Student: The starting design is a nanobody with this sequence: QVQLQESGGGLVQAGGSLRLSCTASGRTFLLIRMGWFRQAPGKDREFVAAINWEDGSTDNAGSVKGRFTISRDNAKNTVYLQMNSLKPEDTAVYYCAAAYKGYTTEESKFRYWGQGTQVTVSS

Its target is a glutaredoxin domain-containing protein from the CS clade: MALRCNMRPVSAATTSRRSAIAVTKPASVSRNFAVRVSASAGPVNGMSPELKKSIDDLIATNKIVVFMKGTRQFPMCGFSNTVVQILNVMEVPYQTVNILEDDAVRSGMKEYSQWPTFPQVYINGEFFGGCDIMIEAYQSGELKEQLEIALNS

Predicted structure:
Amino acid sequence: MALRCNMRPVSAATTSRRSAIAVTKPASVSRNFAVRVSASAGPVNGMSPELKKSIDDLIATNKIVVFMKGTRQFPMCGFSNTVVQILNVMEVPYQTVNILEDDAVRSGMKEYSQWPTFPQVYINGEFFGGCDIMIEAYQSGELKEQLEIALNS
Amino acid sequence: QVQLQESGGGLVQAGGSLRLSCTASGRTFLLIRMGWFRQAPGKDREFVAAINWEDGSTDNAGSVKGRFTISRDNAKNTVYLQMNSLKPEDTAVYYCAAAYKGYTTEESKFRYWGQGTQVTVSS
Repeated sequence: MALRCNMRPVSAATTSRRSAIAVTKPASVSRNFAVRVSASAGPVNGMSPELKKSIDDLIATNKIVVFMKGTRQFPMCGFSNTVVQILNVMEVPYQTVNILEDDAVRSGMKEYSQWPTFPQVYINGEFFGGCDIMIEAYQSGELKEQLEIALNS
Repeated sequence: QVQLQESGGGLVQAGGSLRLSCTASGRTFLLIRMGWFRQAPGKDREFVAAINWEDGSTDNAGSVKGRFTISRDNAKNTVYLQMNSLKPEDTAVYYCAAAYKGYTTEESKFRYWGQGTQVTVSS
């Protein structure tokens, strides 16, 4: 039995993201969580206001959070595993959330981040990207800089 | 919604041991850290020990260092507090608590609390 990642690999990395027409935010329209739908659209995605508040709280209080398939010890998707391995090599503290535990979180996080796949990495309270973004940032050295900023702030 | 249920409290002689358990139920996968606080009669509630779910990192209050050990069983959503070499001053109600913030020992960061279990150490 093989659990497959939710991947059409490609696209995610290049298409970008945020079509949030709203104000064209490049890396992360998510920079403005308050502007996005986070204004509670109700539980349409299955994310109640109480759940959203818990998610906001978790992301705001931890420097690095990864929403992923599986757990840190047992990733259930190659993309999720890759992100965990990168963070382990960087030797930084991080927290993970296994989105397979709850469909409301799984579907709600796609709307929350405006990103359709997992893993989803949040650094210093802001959506950073998925697996492809993490790989690129790791290989270029940019990830090290971002993590040092987050951990020292 | 998360509920925490403690068990394992009771009466024990000084020098003895007890193991407390706390089982979490509900939407527990969002929790990052669980731990124990205690409140002796007439005193403020104080931190005892806590553990992070995923990496197992622990913190212990100085007053219980070397005597109490916190551990976890992630499959059962349970944390344990092994209390050895108990002293009368360990007498208190012990509360299980859970937080979304890792590595914290601050009471105000723990969002969910159990009802408490009494530990009484007689001399």

How do the two sit together?

Tutor: All structures and binding outcomes here are computed, not measured. Numbering runs sequentially along each chain, without an antibody scheme.

In the binder's CDR1 loop, Arg27 lies against target Leu51 and forms a salt bridge with Asp102. Phe29 meets target Val97, Glu101, Asp102 and Val105, while Leu30 touches target Ile55, and Ile32 covers target Leu58 and Gln95. In CDR2, Glu54 hydrogen-bonds to Thr96 on a target strand. In CDR3, Tyr100 rests on the target helix at Ser54, Asp57 and Leu58, and Arg111 pairs with that same Asp57.

Student: Is Arg27→Asn with Tyr100→Arg and Gly102→Ser a favourable change to the binder?

Tutor: No, it is predicted to be highly unfavourable, with no reliable binding pose. Asparagine cannot make the salt bridge to target Asp102, and arginine lacks the ring that covers the helix, but the three effects cannot be separated.

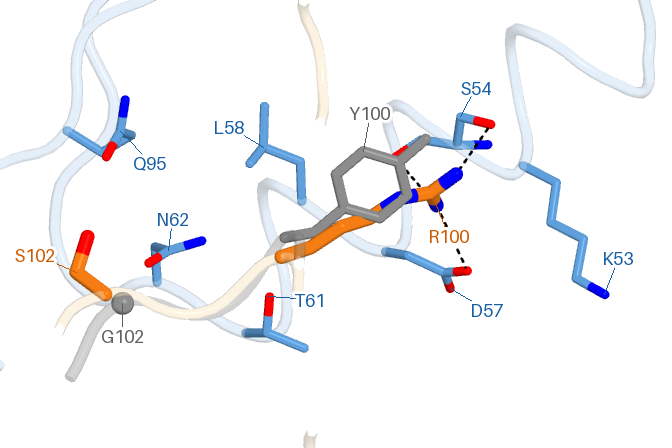
Tyr100→Arg and Gly102→Ser, with old side chains gray and new ones orange, beside target Ser54, Asp57, Leu58 and Asn62 in blue. These views use one predicted model apiece and draw its polar contacts as dashes; the discussion ignores those that don't recur across predictions.

Student: What would you expect from Arg27→Thr alone?

Tutor: Expect much weaker binding. The nanobody no longer has a convincing placement. Threonine is short and uncharged, so it probably replaces neither arginine's reach across target Leu51 nor its attraction to Asp102.

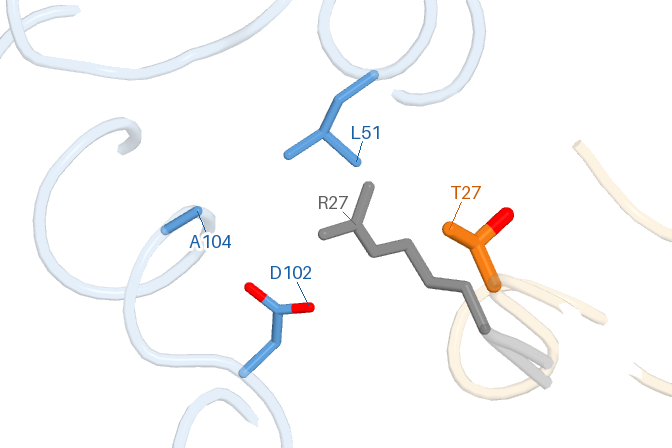
Arg27→Thr beside target Leu51, Asp102 and Ala104.

Student: Is Leu30→Arg with Tyr103→Trp neutral for binding?

Tutor: No, it is predicted to be very detrimental, and the pose becomes uncertain. Leu30 originally touches target Ile55, and Tyr103 in CDR3 touches target Pro93. A charge on that greasy helix surface could be costly, though the bulkier tryptophan may also contribute.

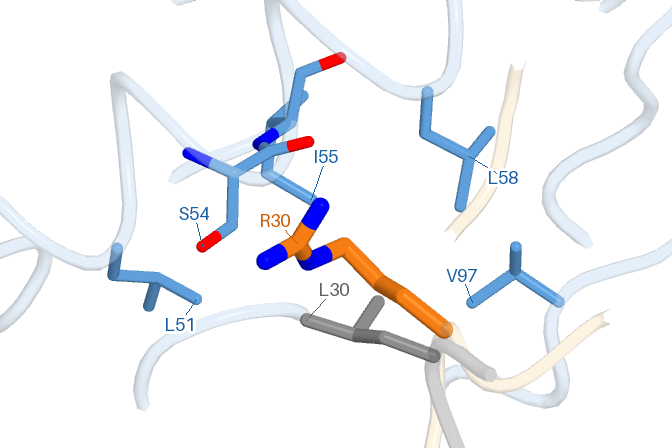
Leu30→Arg, laid onto the earlier design's pose, near target Leu51, Ile55 and Leu58.

Student: Does binding go down after Leu30→Ser, Asn52→Ser and Lys101→Met?

Tutor: Yes, predicted binding falls sharply. Beforehand, Leu30 meets target Ile55, Asn52 in CDR2 grazes target Gln95, and Lys101 in CDR3 hydrogen-bonds to the backbone of target Thr61. Methionine's side chain cannot donate such a bond, but without a trustworthy pose the new contacts are unknown.

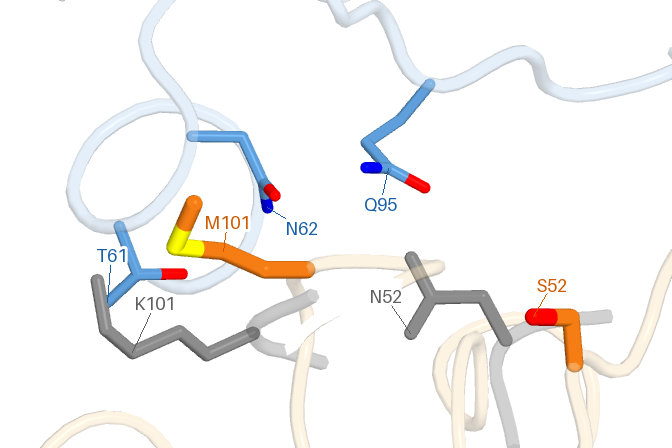
Lys101→Met and Asn52→Ser with target Thr61, Asn62 and Gln95.

Student: Could you say whether Gly102→Leu is favourable?

Tutor: It is strongly unfavourable in the prediction, which finds no dependable pose. This CDR3 glycine hydrogen-bonds through its backbone to target Asn62. Adding a side chain may crowd the loop or restrict its shape.

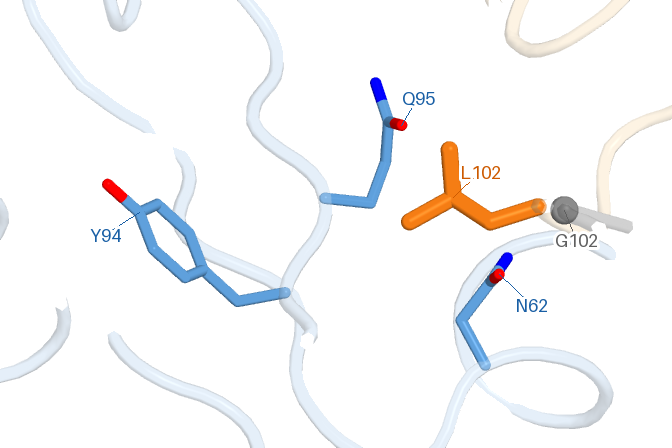
Gly102→Leu near target Asn62, Tyr94 and Gln95.

Student: What should I expect from Arg33→Thr with Tyr103→Gly?

Tutor: Expect stronger binding, probably, and this variant becomes the running best. Position 33 in CDR1 has no steady target contact before or after, and Gly103 gives up the contact with target Pro93. Elsewhere, binder Glu54 gains a salt bridge with target Arg72. The benefit may therefore be indirect, and neither mutation can take sole credit.

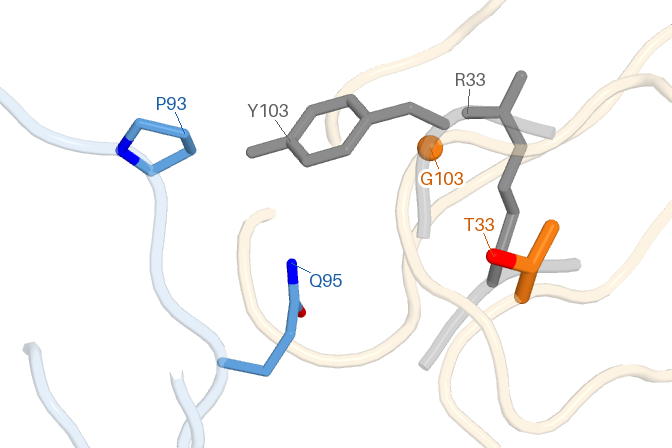
Tyr103→Gly and Arg33→Thr with target Pro93 and Gln95.

Student: On that background, is Leu30→Ser neutral?

Tutor: No, it is modelled as severely detrimental, leaving no credible pose. This time the mutation stands alone. A small polar serine presumably cannot replace leucine's hydrophobic contact with target Ile55, which fits the poor showing of both earlier variants lacking this leucine.

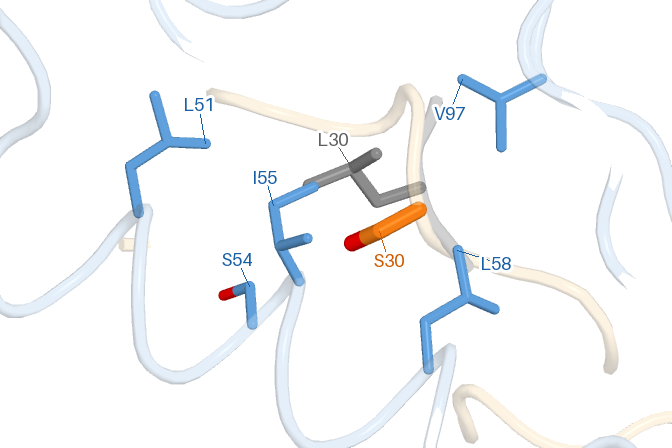
Leu30→Ser beside target Leu51, Ile55, Leu58 and Val97.

Student: After Leu30→Asp and Tyr100→Lys, does binding drop?

Tutor: Yes, the predicted drop is large, and the pose is unresolved. Aspartate brings a charge to the position facing target Ile55. Lysine removes the aromatic side chain that lies along the helix and hydrogen-bonds to target Ser54. Either could be damaging.

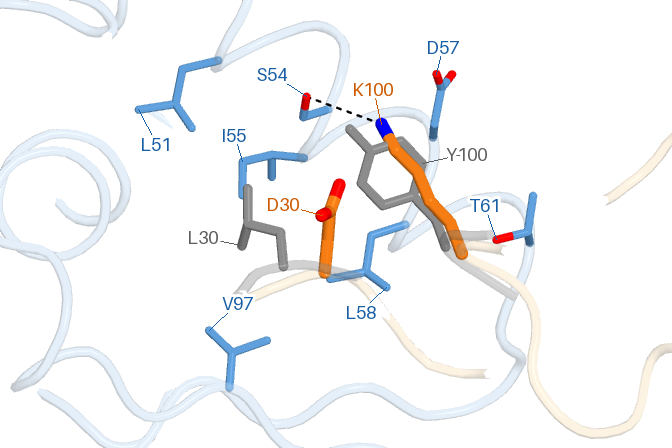
Tyr100→Lys and Leu30→Asp with target Ser54, Ile55, Asp57 and Leu58.

Student: Would Glu54→Arg in the binder be favourable?

Tutor: No, it is predicted to be unfavourable. Glutamate sits against target Arg72 and Thr96, making a salt bridge with the first and hydrogen bonds with the second. Arginine keeps only the bond to the Thr96 backbone, and its positive charge probably suits the neighbourhood of Arg72 poorly.

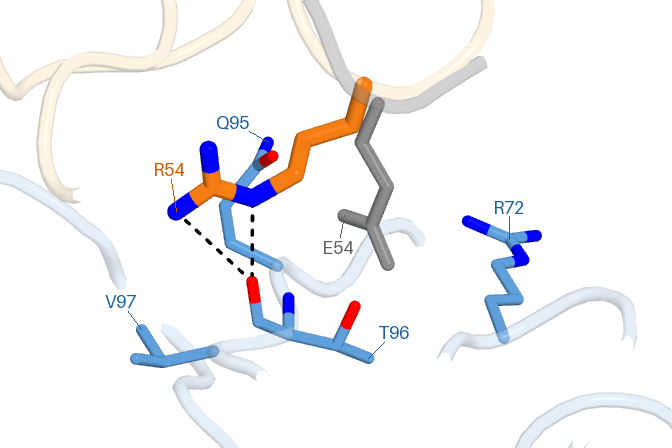
Glu54→Arg near target Arg72, Gln95 and Thr96.

Student: What would you expect if Gly102→Leu were applied to the current running best?

Tutor: Expect weaker binding, likely. Here the backbone bond to target Asn62 survives, but binder Glu54 loses its packing against target Thr96 and its bond to that residue's backbone. Binder Arg111 also comes near the like-charged target Lys53. Leucine seems to disturb the wider fit, and it fares worse than glycine on both backgrounds.

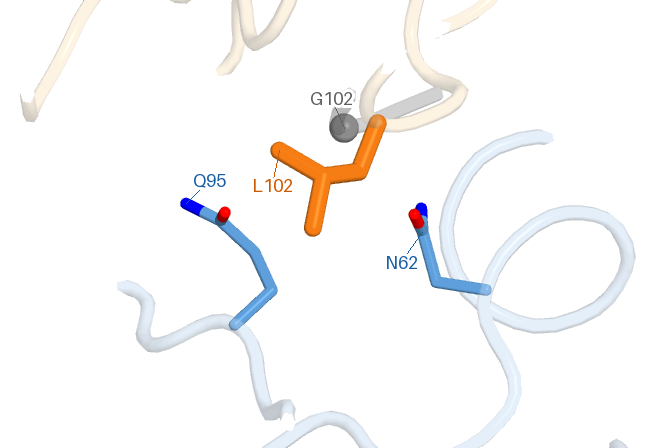
Gly102→Leu beside target Asn62 and Gln95.

Student: Are Arg27→Asn, Phe29→Asn and Asn52→Thr neutral together?

Tutor: No, they are computed to be detrimental. Asn27 only brushes the helix and loses the salt bridge to target Asp102. Asn29 hydrogen-bonds to that aspartate but gives up target Val97, Glu101 and Val105, while Thr52 has no steady partner. The new polar bond apparently does not repay those losses.

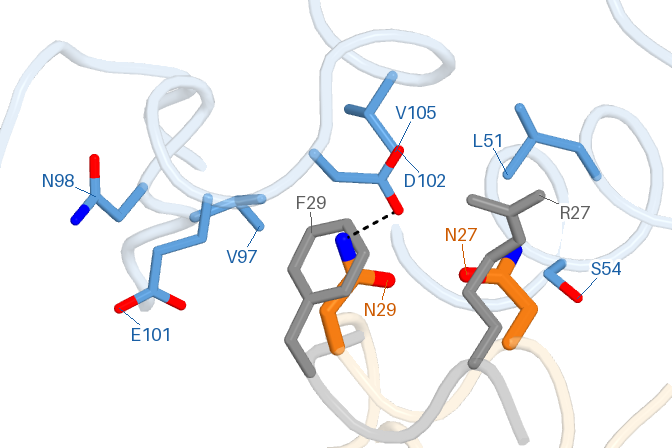
Phe29→Asn and Arg27→Asn with target Leu51, Val97, Asp102 and Val105.

Student: Does binding go down with Asn52→Ser alone?

Tutor: No, predicted binding stays about level, and the running best is unchanged. The faint contact with target Gln95 disappears, and binder Glu54 loses some of its hold on target Thr96. Those losses seem tolerable here, so the similar ones with Gly102→Leu may not explain that result alone.

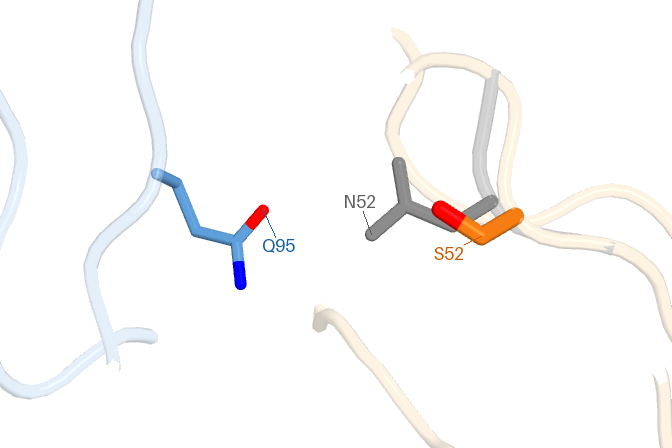
Asn52→Ser next to target Gln95.

Student: Is the binder mutation Glu54→Ser favourable?

Tutor: Yes, it is predicted to be favourable, and it joins the running best. Serine gives up the salt bridge to target Arg72 but keeps the bonds to Thr96, and it now touches and hydrogen-bonds to Gln95. Binder Asp55 settles against target Arg72. A short hydroxyl side chain may fit this strand more snugly, enough to offset binder Lys101 no longer resting on target Thr61 and binder Arg111 approaching target Lys53.

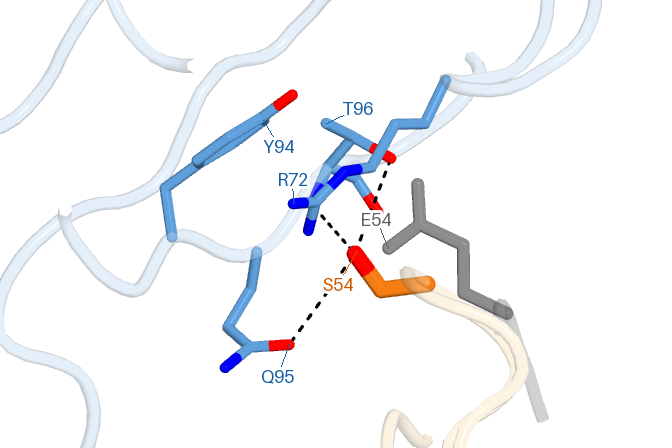
Glu54→Ser with target Arg72, Gln95 and Thr96.

Student: What would you expect from Phe29→Tyr plus Asp55→Asn?

Tutor: Expect far weaker binding. Tyr29 gains a hydrogen bond to target Asp102 but loses Val97, and Asn55 lets go of target Arg72. The added hydroxyl may displace the ring, or removing the negative charge may weaken attraction to the arginine. This variant cannot tell us which.

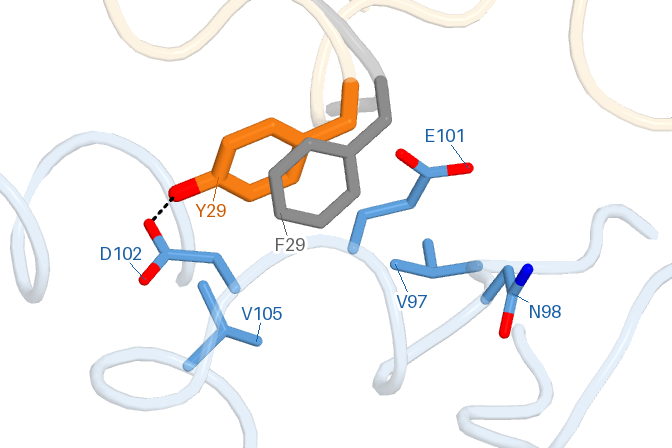
Phe29→Tyr near target Val97, Glu101, Asp102 and Val105.

Student: Is Asn52→Leu with Ser54→Thr a neutral change to the binder?

Tutor: No, it is predicted to be highly detrimental. In the running best, both binder residues hydrogen-bond to target Gln95, and the serine also bonds to target Thr96. Leu52 makes no steady contact, Thr54 instead bonds through its backbone to target Gln73, and binder Asp55 leaves target Arg72. CDR2 appears to slip off the strand.

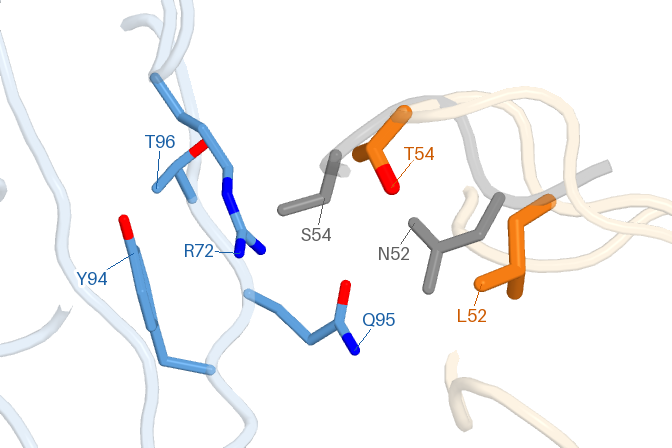
Ser54→Thr and Asn52→Leu beside target Arg72, Gln95 and Thr96.

Student: After Phe29→Val, Lys109→Glu and Arg111→Lys, does binding go down?

Tutor: No, predicted binding rises greatly, and all three enter the running best. Val29 keeps target Asp102 and Val105 while releasing Val97 and Glu101. Binder Leu30 now reaches target Val105, perhaps using room freed by the ring, and binder Lys101 again rests on target Thr61.

In CDR3, Glu109 just grazes that threonine, where the old lysine had no steady contact. Lys111 loses the salt bridge to target Asp57 but also escapes the like charge of Lys53. No variant isolates which mutation matters most.

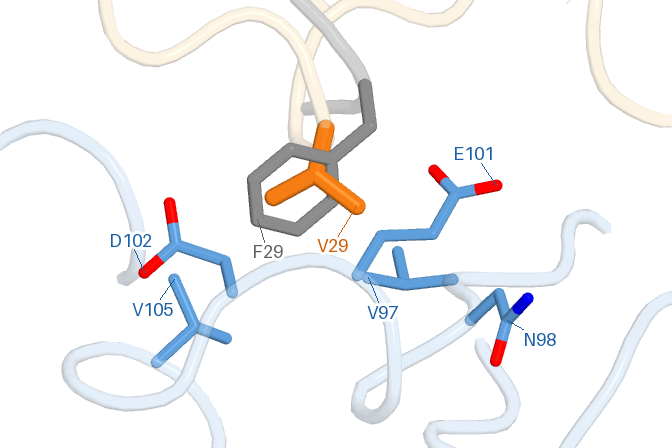
Phe29→Val with target Val97, Glu101, Asp102 and Val105.

Student: Could you say whether Ile32→Pro with Ser54→Glu is favourable for the binder?

Tutor: It is unfavourable in the prediction. Proline keeps isoleucine's contacts with target Leu58 and Gln95. Glutamate touches target Arg72 and still bonds to Thr96, but loses Gln95 and the Thr96 backbone bond. Binder Val29 also leaves target Val105, and binder Asp55 leaves target Arg72. That agrees with the earlier preference for serine, although proline may also distort CDR1.

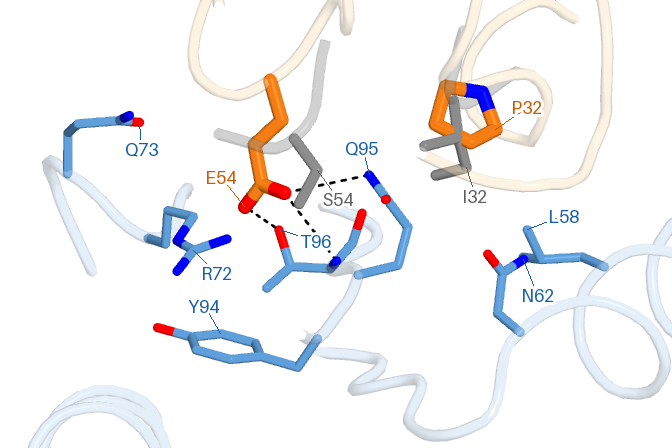
Ser54→Glu and Ile32→Pro near target Leu58, Arg72, Gln95 and Thr96.

Student: Which design is best overall?

Tutor: The one carrying Phe29→Val, Arg33→Thr, Glu54→Ser, Tyr103→Gly, Lys109→Glu and Arg111→Lys. It is predicted to bind far better than the start, with a confidently modelled interface.

Its sequence is: QVQLQESGGGLVQAGGSLRLSCTASGRTVLLITMGWFRQAPGKDREFVAAINWSDGSTDNAGSVKGRFTISRDNAKNTVYLQMNSLKPEDTAVYYCAAAYKGGTTEESEFKYWGQGTQVTVSS

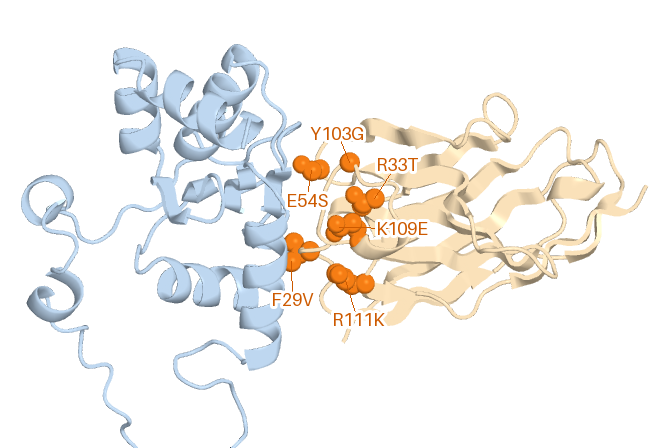
The whole final complex, with the target pale blue, the binder pale orange and side chains that differ from the start as orange spheres.

Student: So what does this target want from a binder?

Tutor: In CDR1, the predictions favour a long positive side chain, Arg27, spanning target Leu51 and Asp102. Beside it they favour hydrophobic Val29, Leu30 and Ile32, which together cover target Leu58, Val97 and Val105. In CDR2 they favour small polar groups, with binder Asn52 and Ser54 bonding to target Gln95 and Thr96, and binder Asp55 beside target Arg72. In CDR3, aromatic Tyr100 lies on the target helix, Lys101 meets target Thr61, and the Gly102 backbone bonds to target Asn62.

Single mutations argue against threonine at binder position 27, serine at 30, long charged residues at 54 and leucine at 102. Combined mutations suggest, less firmly, avoiding polar groups at 29 and keeping Ile32, Asp55 and Tyr100. Overall, the predictions favour a close hydrophobic fit bordered by short hydrogen-bonding side chains, even at the cost of some salt bridges.